Designing an antibody Fv against an EF-Tu-like domain

The binder covered a patch of strands and loops on its target, a translation elongation factor EFTu-like domain-containing protein. This surface offered exposed hydrophobic side chains, acidic and polar groups along the strands, and several arginines in the loops.

Target sequence: MKEVEIGVVQDYFSRIGVAAIEITSGTLRVGDKVHFLGHTTDFTEEIKSMQIEHDEVDEAKAGDSVGIKVSDRVRANDKVFKVIEE

Starting heavy and light variable domains: VH: QVQLQQSGPRLVRPSQTLSLTCAISGDSITNSFPSWSWIRQSPSRGLEWLGRTAYLLSWYDDYAVSVKSRITVNPDTSRNQFTLQLNSVTPEDTALYYCARAPNDPIGSPRAFDYWGQGTLVTVSS VL: QSALTQPASVSGSPGQSITISCTGTSSDVWGLYQVSWYQQHPDKAPKVLLYETTKRPSGVSSRFSGSKSGNTASLTISGLQAEDQADYHCSSDDSDEPYVFGGGTKLTVL

Here is the predicted structure of the unmutated complex.
Amino acid sequence: MKEVEIGVVQDYFSRIGVAAIEITSGTLRVGDKVHFLGHTTDFTEEIKSMQIEHDEVDEAKAGDSVGIKVSDRVRANDKVFKVIEE
Amino acid sequence: QVQLQQSGPRLVRPSQTLSLTCAISGDSITNSFPSWSWIRQSPSRGLEWLGRTAYLLSWYDDYAVSVKSRITVNPDTSRNQFTLQLNSVTPEDTALYYCARAPNDPIGSPRAFDYWGQGTLVTVSS
Amino acid sequence: QSALTQPASVSGSPGQSITISCTGTSSDVWGLYQVSWYQQHPDKAPKVLLYETTKRPSGVSSRFSGSKSGNTASLTISGLQAEDQADYHCSSDDSDEPYVFGGGTKLTVL
């Protein structure tokens, strides 16, 4: 399994299960698989929707901050990798 | 330069609602990632985070377990400020209350409370 | 009771180095993943000294350094000066809340 680092978790809102993520490199799209990895965090999530500000978007690029619903807890500074299957 | 200016009463009677306001300059409460917290400090419990509001996809709040049944933190976008309301206060709510920003900016910004209000000492007494 | 344990007080003489500890108090170490440290002088708001366990914001002296080993984070102040006399607070997240604080440590400079 090949992965590229594309972002970092900024915050997590546990009551609603939302991760706030800064995209630091590359491009992230709805349908991509992402791997959240940190000291207490190791899981993969398929992105079903993303939002920037108040708008649902289908693509995010470096410099964007996005909200993504996640199925497990993440923590600030967890790394976000885009899964690239080869 | 971010500045947080607090206002509100310093004496509140038991069973009433404590209300404080934090006015923001040099930043916007509607920016997507900073969060805006209320924190209090007392000799017996030290610093306690109480709750926050943040604008991420929509308005969200989180509250400390110890006060979540009595607390509301509300943004006011038209005045670029946020408020604390703590209901049904008792003398144990006597404390120095601060508002604070956590920037949550992924590039170059600390992930801690980087700006604090001046503090408001609130006494709950009959 | 605080989720993070700090010594109530520490002391040192000018020029010495001192260390203040911050320990997670449960088998759930959620509160000690990324640690922030704050300095608070009397009648002043806290001021961030360190974030992400070891990082200093711009304008904070390199005399302040941080480390973590297992369930304990440490703030080290080298070259102790009179103005370092203050309260010091650690903070992290835990499983229920995004921010929890240690009980605070009063540093006395002798």

All structures and binding effects described here were computed rather than measured. Residues are numbered sequentially along each chain, without an antibody numbering scheme, and binder residues are labelled heavy or light. Each variant was made from, and compared with, the running best, initially the starting design.

1. The bottom line on light Y33R was poorer predicted binding. In CDR-L1, the tyrosine had rested against target His39 and Arg75, whereas the arginine variant could not be placed reliably on the target. An aromatic ring can lie along an arginine side chain, so replacing it with another positive charge may have traded packing for repulsion. Tyrosine stayed.

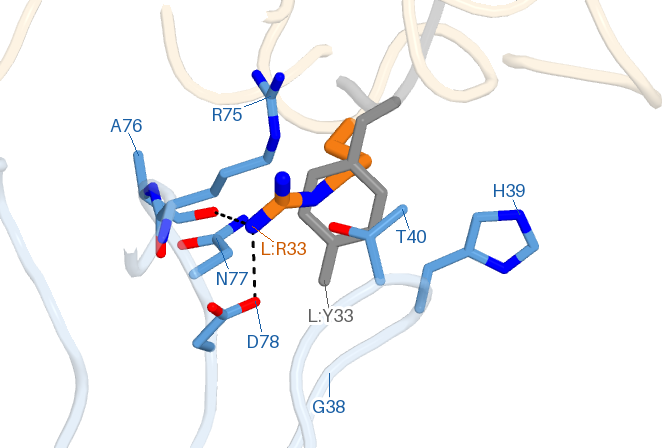
Light Y33R near target His39 and Arg75, with the old side chain gray, the new one orange and target residues blue. Each close-up shows one of several predicted models, with close polar atoms joined by dashes; some don't hold up in repeat predictions, and the text doesn't count them.

2. Introduced into the running best, heavy R111H produced essentially no net change in predicted binding. This CDR-H3 arginine had hydrogen-bonded to the backbone of target Gln10 and leaned on target Ala76 and Asn77. Histidine only grazed those residues, so the contacts did not explain why it was tolerated. The edit was not carried forward.

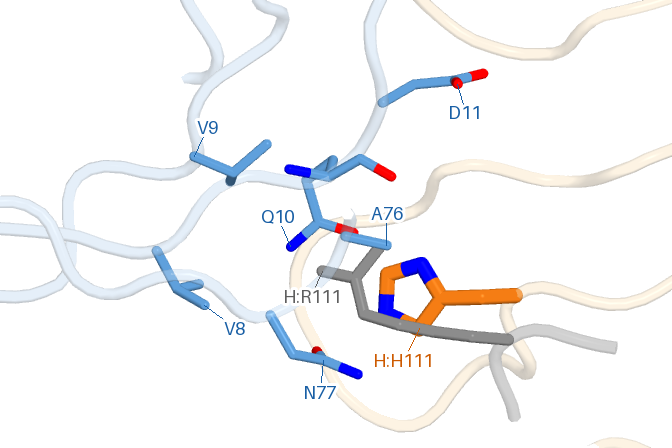
Heavy R111H with target Gln10, Ala76 and Asn77.

3. If tested, light W30G was expected to come out behind the running best. The CDR-L1 tryptophan had lain against target Thr40, Arg73 and Arg75, with its backbone hydrogen-bonded to the last of these. The glycine variant gave no dependable model of the complex. Removing the broad ring probably cost packing and may also have loosened the loop. Tryptophan was retained.

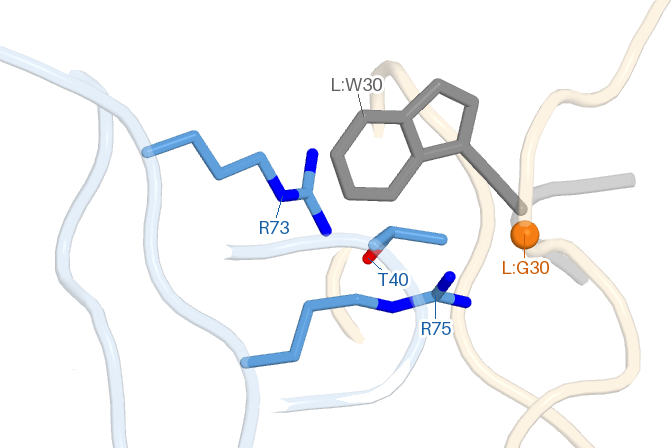
Light W30G, laid onto the earlier design's pose, with target Thr40, Arg73 and Arg75.

4. For heavy D61L, the affinity prediction was a decline from the running best. The aspartate, in CDR-H2, had nestled against target Arg15 and formed a salt bridge with it. With leucine, the binding geometry was uncertain. Leucine is similarly branched but uncharged, which pointed to the lost charge pairing as the likely cause. The edit was dropped.

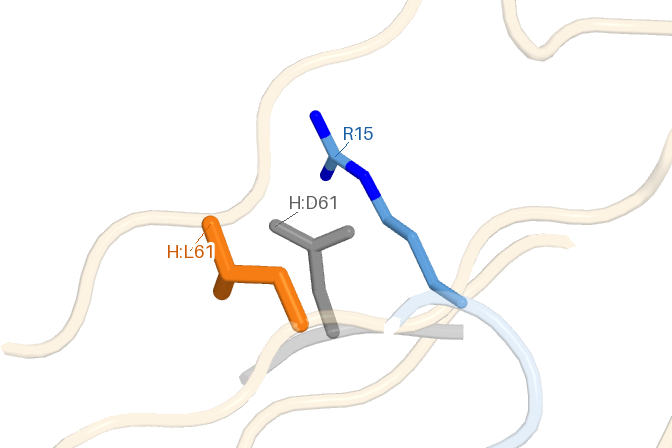
Heavy D61L with target Arg15.

5. Heavy N104E was expected to lower affinity for the target. The CDR-H3 asparagine had touched and hydrogen-bonded to target Asp11, and no trustworthy arrangement emerged for glutamate. An amide can donate a hydrogen bond to a carboxylate, while the longer, negatively charged glutamate would more plausibly repel it. Asparagine remained.

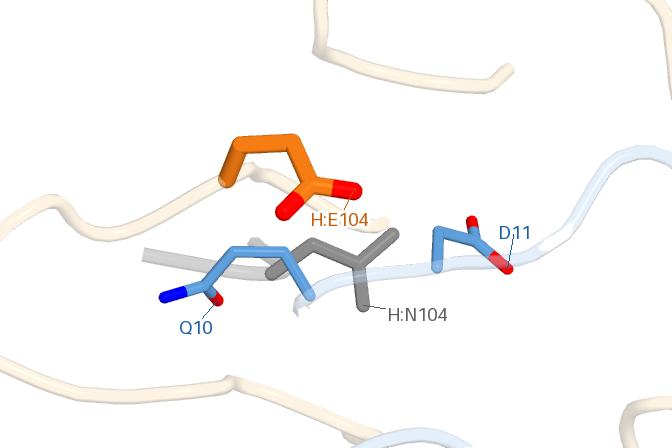
Heavy N104E with target Gln10 and Asp11.

6. Under heavy R111S, modelled binding to the target was worse. Arginine had reached target Gln10, Ala76 and Asn77, but the serine variant could not be positioned with confidence. Since histidine had been tolerated without the hydrogen bond, side-chain bulk may have mattered more than that bond, perhaps by supporting CDR-H3. Arginine was kept.

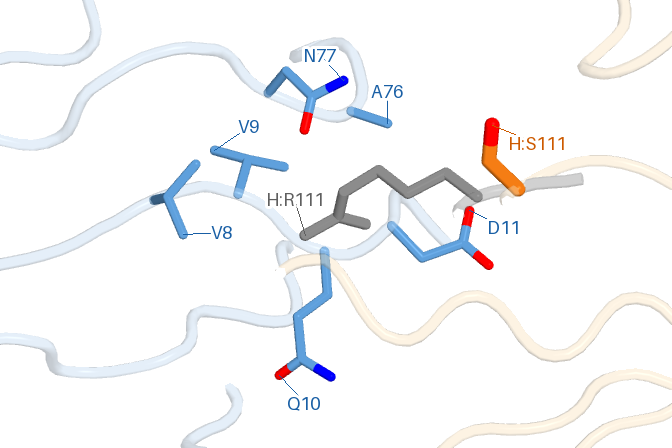
Heavy R111S with target Gln10, Ala76 and Asn77.

7. The verdict on heavy L57F was that predicted binding stayed about the same. The CDR-H2 leucine had sat against target Gln51 and Gly67. Phenylalanine kept those contacts and also reached target Val18. The larger ring evidently fitted, but its extra contact brought no clear benefit, and the running best was unchanged.

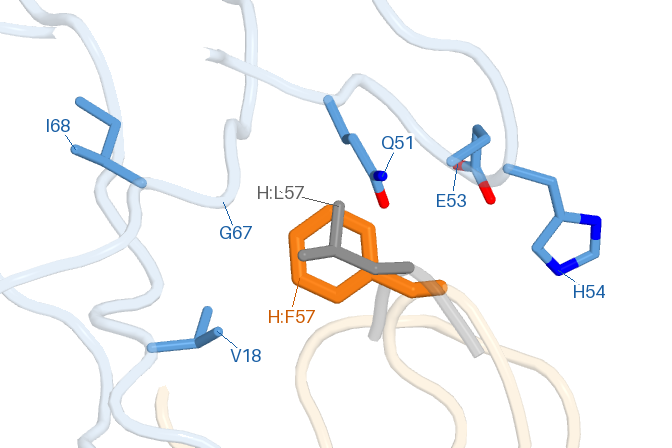
Heavy L57F with target Val18, Gln51 and Gly67.

8. Introduced into the running best, heavy Y60N produced a predicted gain in binding. Tyrosine at this CDR-H2 position had touched target Ile16, while asparagine touched target Phe13 as well. A polar amide is not an obvious partner for these hydrophobic residues, so the benefit may have come from its smaller size letting the loop settle against them. This variant became the running best.

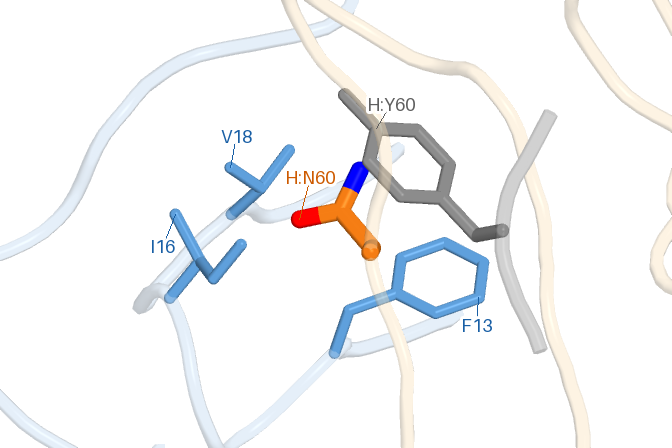
Heavy Y60N with target Phe13, Ile16 and Val18.

9. In a test, light Q34Y would be expected to finish behind the running best. The CDR-L1 glutamine had only brushed target Ala76 and Asn77. Tyrosine pressed against target Arg75, and the binder shifted. Heavy Leu57 gained contact with target Val66, but both it and heavy Leu56 left target Val18, and heavy Asp61 lost its packing against target Arg15. The new contacts apparently did not repay the disturbance to CDR-H2, and the edit was set aside.

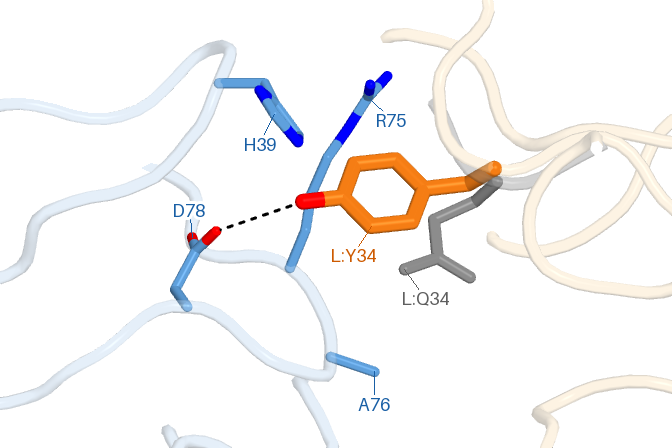
Light Q34Y with target Arg75 and Ala76, the old binder laid onto the new pose.

10. For heavy S32N/N104D, computed affinity declined from the running best. Heavy Ser32, in CDR-H1, had hydrogen-bonded to the backbone of target Glu53, whereas asparagine merely skimmed target Ser65. At heavy position 104, aspartate lost the hydrogen bond and packing with target Asp11 and scarcely reached target Gln10. Repulsion between acids would fit both this result and heavy N104E, although the effects of the paired edits could not be separated. Neither was kept.

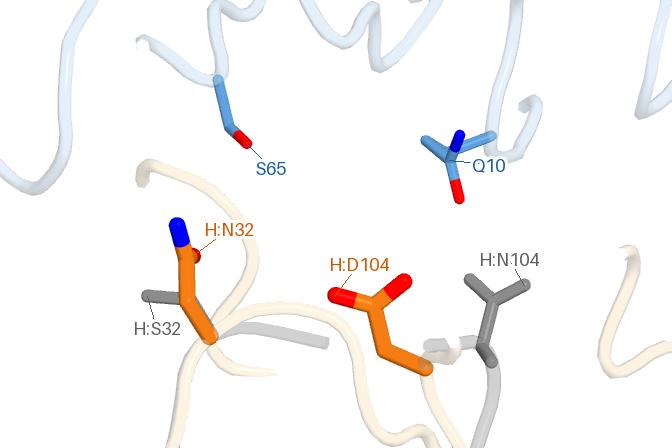
Heavy S32N/N104D with target Gln10 and Ser65, the old binder laid onto the new pose.

11. Heavy L57F, now in a binder carrying heavy Y60N, was expected to raise affinity. Here leucine already touched target Val18, Gln51, Gly67 and Ile68, with a hydrogen bond from its backbone to target Gln51. Phenylalanine preserved all of this and extended to target Ser49, Met50 and Lys69, while heavy Phe33 gained contact with target Val66. The same edit had been neutral in variant 7, suggesting that heavy Y60N had seated the loop where a broad ring could be useful. The edit joined the running best.

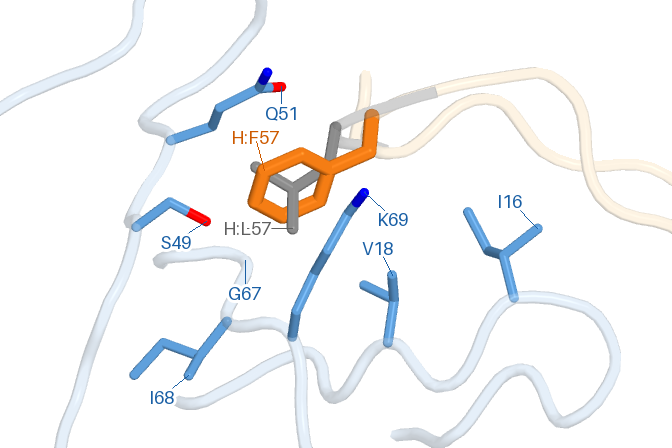
Heavy L57F with target Val18, Ser49, Gln51, Gly67, Ile68 and Lys69.

12. Under heavy S58G/D105G, predicted binding was better. Heavy Ser58, in CDR-H2, had lightly touched target Ile16, and its replacement made no lasting contact. Heavy Asp105, in CDR-H3, had lacked a consistent partner, but glycine there formed a backbone hydrogen bond to target Gln10. Glycine permits unusual backbone angles, which may have enabled that bond, and removing an acid near target Asp11 may also have helped. Neither edit was tried alone, so neither could take the credit. Both were carried forward.

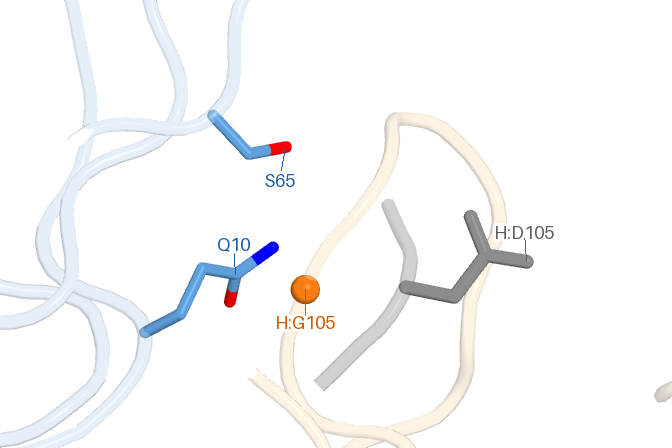
Heavy D105G with target Gln10 and Ser65.

13. The bottom line on heavy S32G was weaker modelled binding. By now the serine lay against target Glu53 and hydrogen-bonded to it through both backbone and side chain. Glycine made only glancing contact with target Glu53 and His54, and heavy Asn104 lost its hydrogen bond to target Asp11. Serine's small hydroxyl group probably helped anchor CDR-H1 in a way that neither glycine nor the earlier asparagine reproduced. Serine stayed.

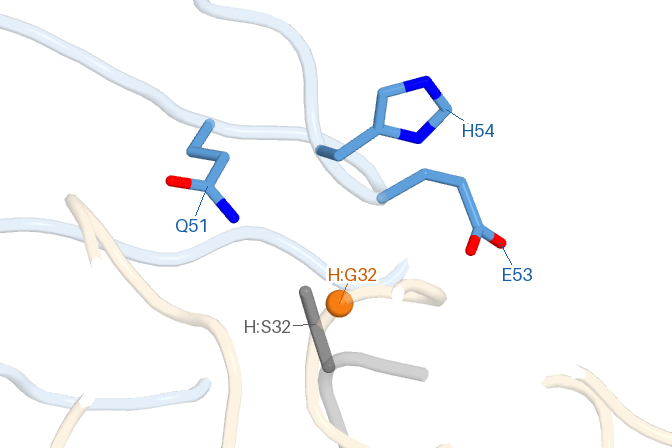
Heavy S32G with target Gln51, Glu53 and His54.

14. Placed in the running best, light P98K produced a loss in computed binding. Neither residue at this CDR-L3 position touched the target consistently. Elsewhere, heavy Ser32 lost its backbone hydrogen bond to target Glu53, heavy Arg111 lost contact with target Ala76, and light Tyr33 parted from target Asn77. The effect seemed indirect, with the rigid proline perhaps holding a loop shape that supported the wider binding site. The edit was discarded.

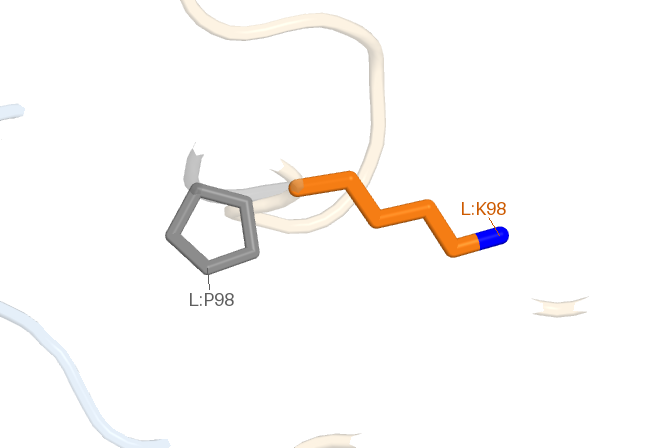
Light P98K, with no target residue close enough to be drawn.

15. If tested, heavy R52Q/D61Y was predicted to come out far behind the running best. In CDR-H2, heavy Arg52 had formed a salt bridge with target Asp11, hydrogen-bonded to the backbone of target Tyr12 and rested on target Phe13. Heavy Asp61 had paired with target Arg15. The variant yielded no reliable bound arrangement, plausibly because both charges were gone. Heavy D61L had already suggested that the aspartate mattered, but the arginine's share was not isolated. Neither edit was adopted.

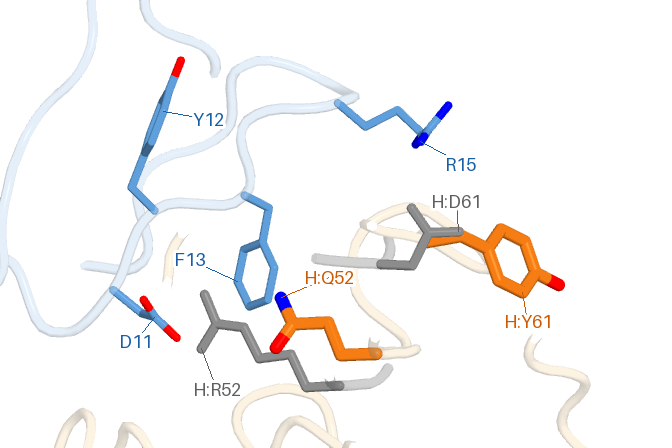
Heavy R52Q/D61Y with target Asp11, Tyr12, Phe13 and Arg15.

The best design overall was variant 12, carrying heavy L57F/S58G/Y60N/D105G and an unchanged light chain. Its predicted binding was far better than that of the starting design, although confidence in the modelled interface was moderate.

Final sequences: VH: QVQLQQSGPRLVRPSQTLSLTCAISGDSITNSFPSWSWIRQSPSRGLEWLGRTAYLFGWNDDYAVSVKSRITVNPDTSRNQFTLQLNSVTPEDTALYYCARAPNGPIGSPRAFDYWGQGTLVTVSS VL: QSALTQPASVSGSPGQSITISCTGTSSDVWGLYQVSWYQQHPDKAPKVLLYETTKRPSGVSSRFSGSKSGNTASLTISGLQAEDQADYHCSSDDSDEPYVFGGGTKLTVL

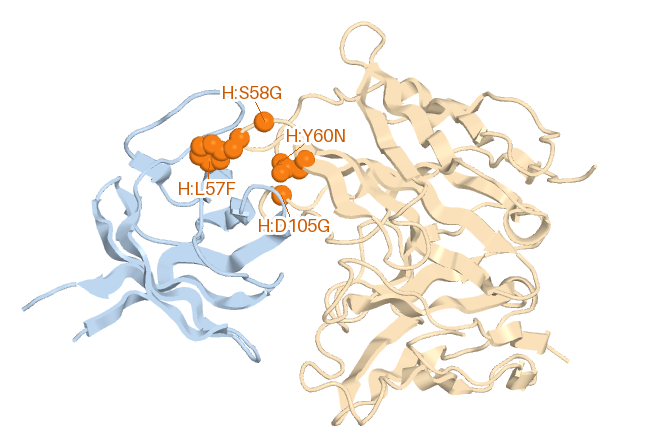
The whole final complex, with the target pale blue, the binder pale orange and side chains that differ from the start as orange spheres.

The predictions favored a binder that covered the target's hydrophobic patch while matching the charges around it. In CDR-H2, that meant a compact asparagine at heavy 60 beside target Phe13 and Ile16 and, in its company, phenylalanine at heavy 57 across target Val18 and Gly67. Heavy Asp61 supplied the acid for target Arg15, and heavy Arg52, never edited alone, supplied a positive charge for target Asp11. Glycines at heavy 58 and 105 were favored as a pair.

Beyond these positions, the models preferred serine at heavy 32 for target Glu53, a neutral amide at heavy 104 for target Asp11, a sizeable side chain at heavy 111, and aromatic rings at light 30 and 33 against target Arg75. They argued against placing like charges together, removing salt bridges, putting a bulky ring at light 34, and assuming that a residue such as light Pro98 was free to change because it made no steady contact with the target.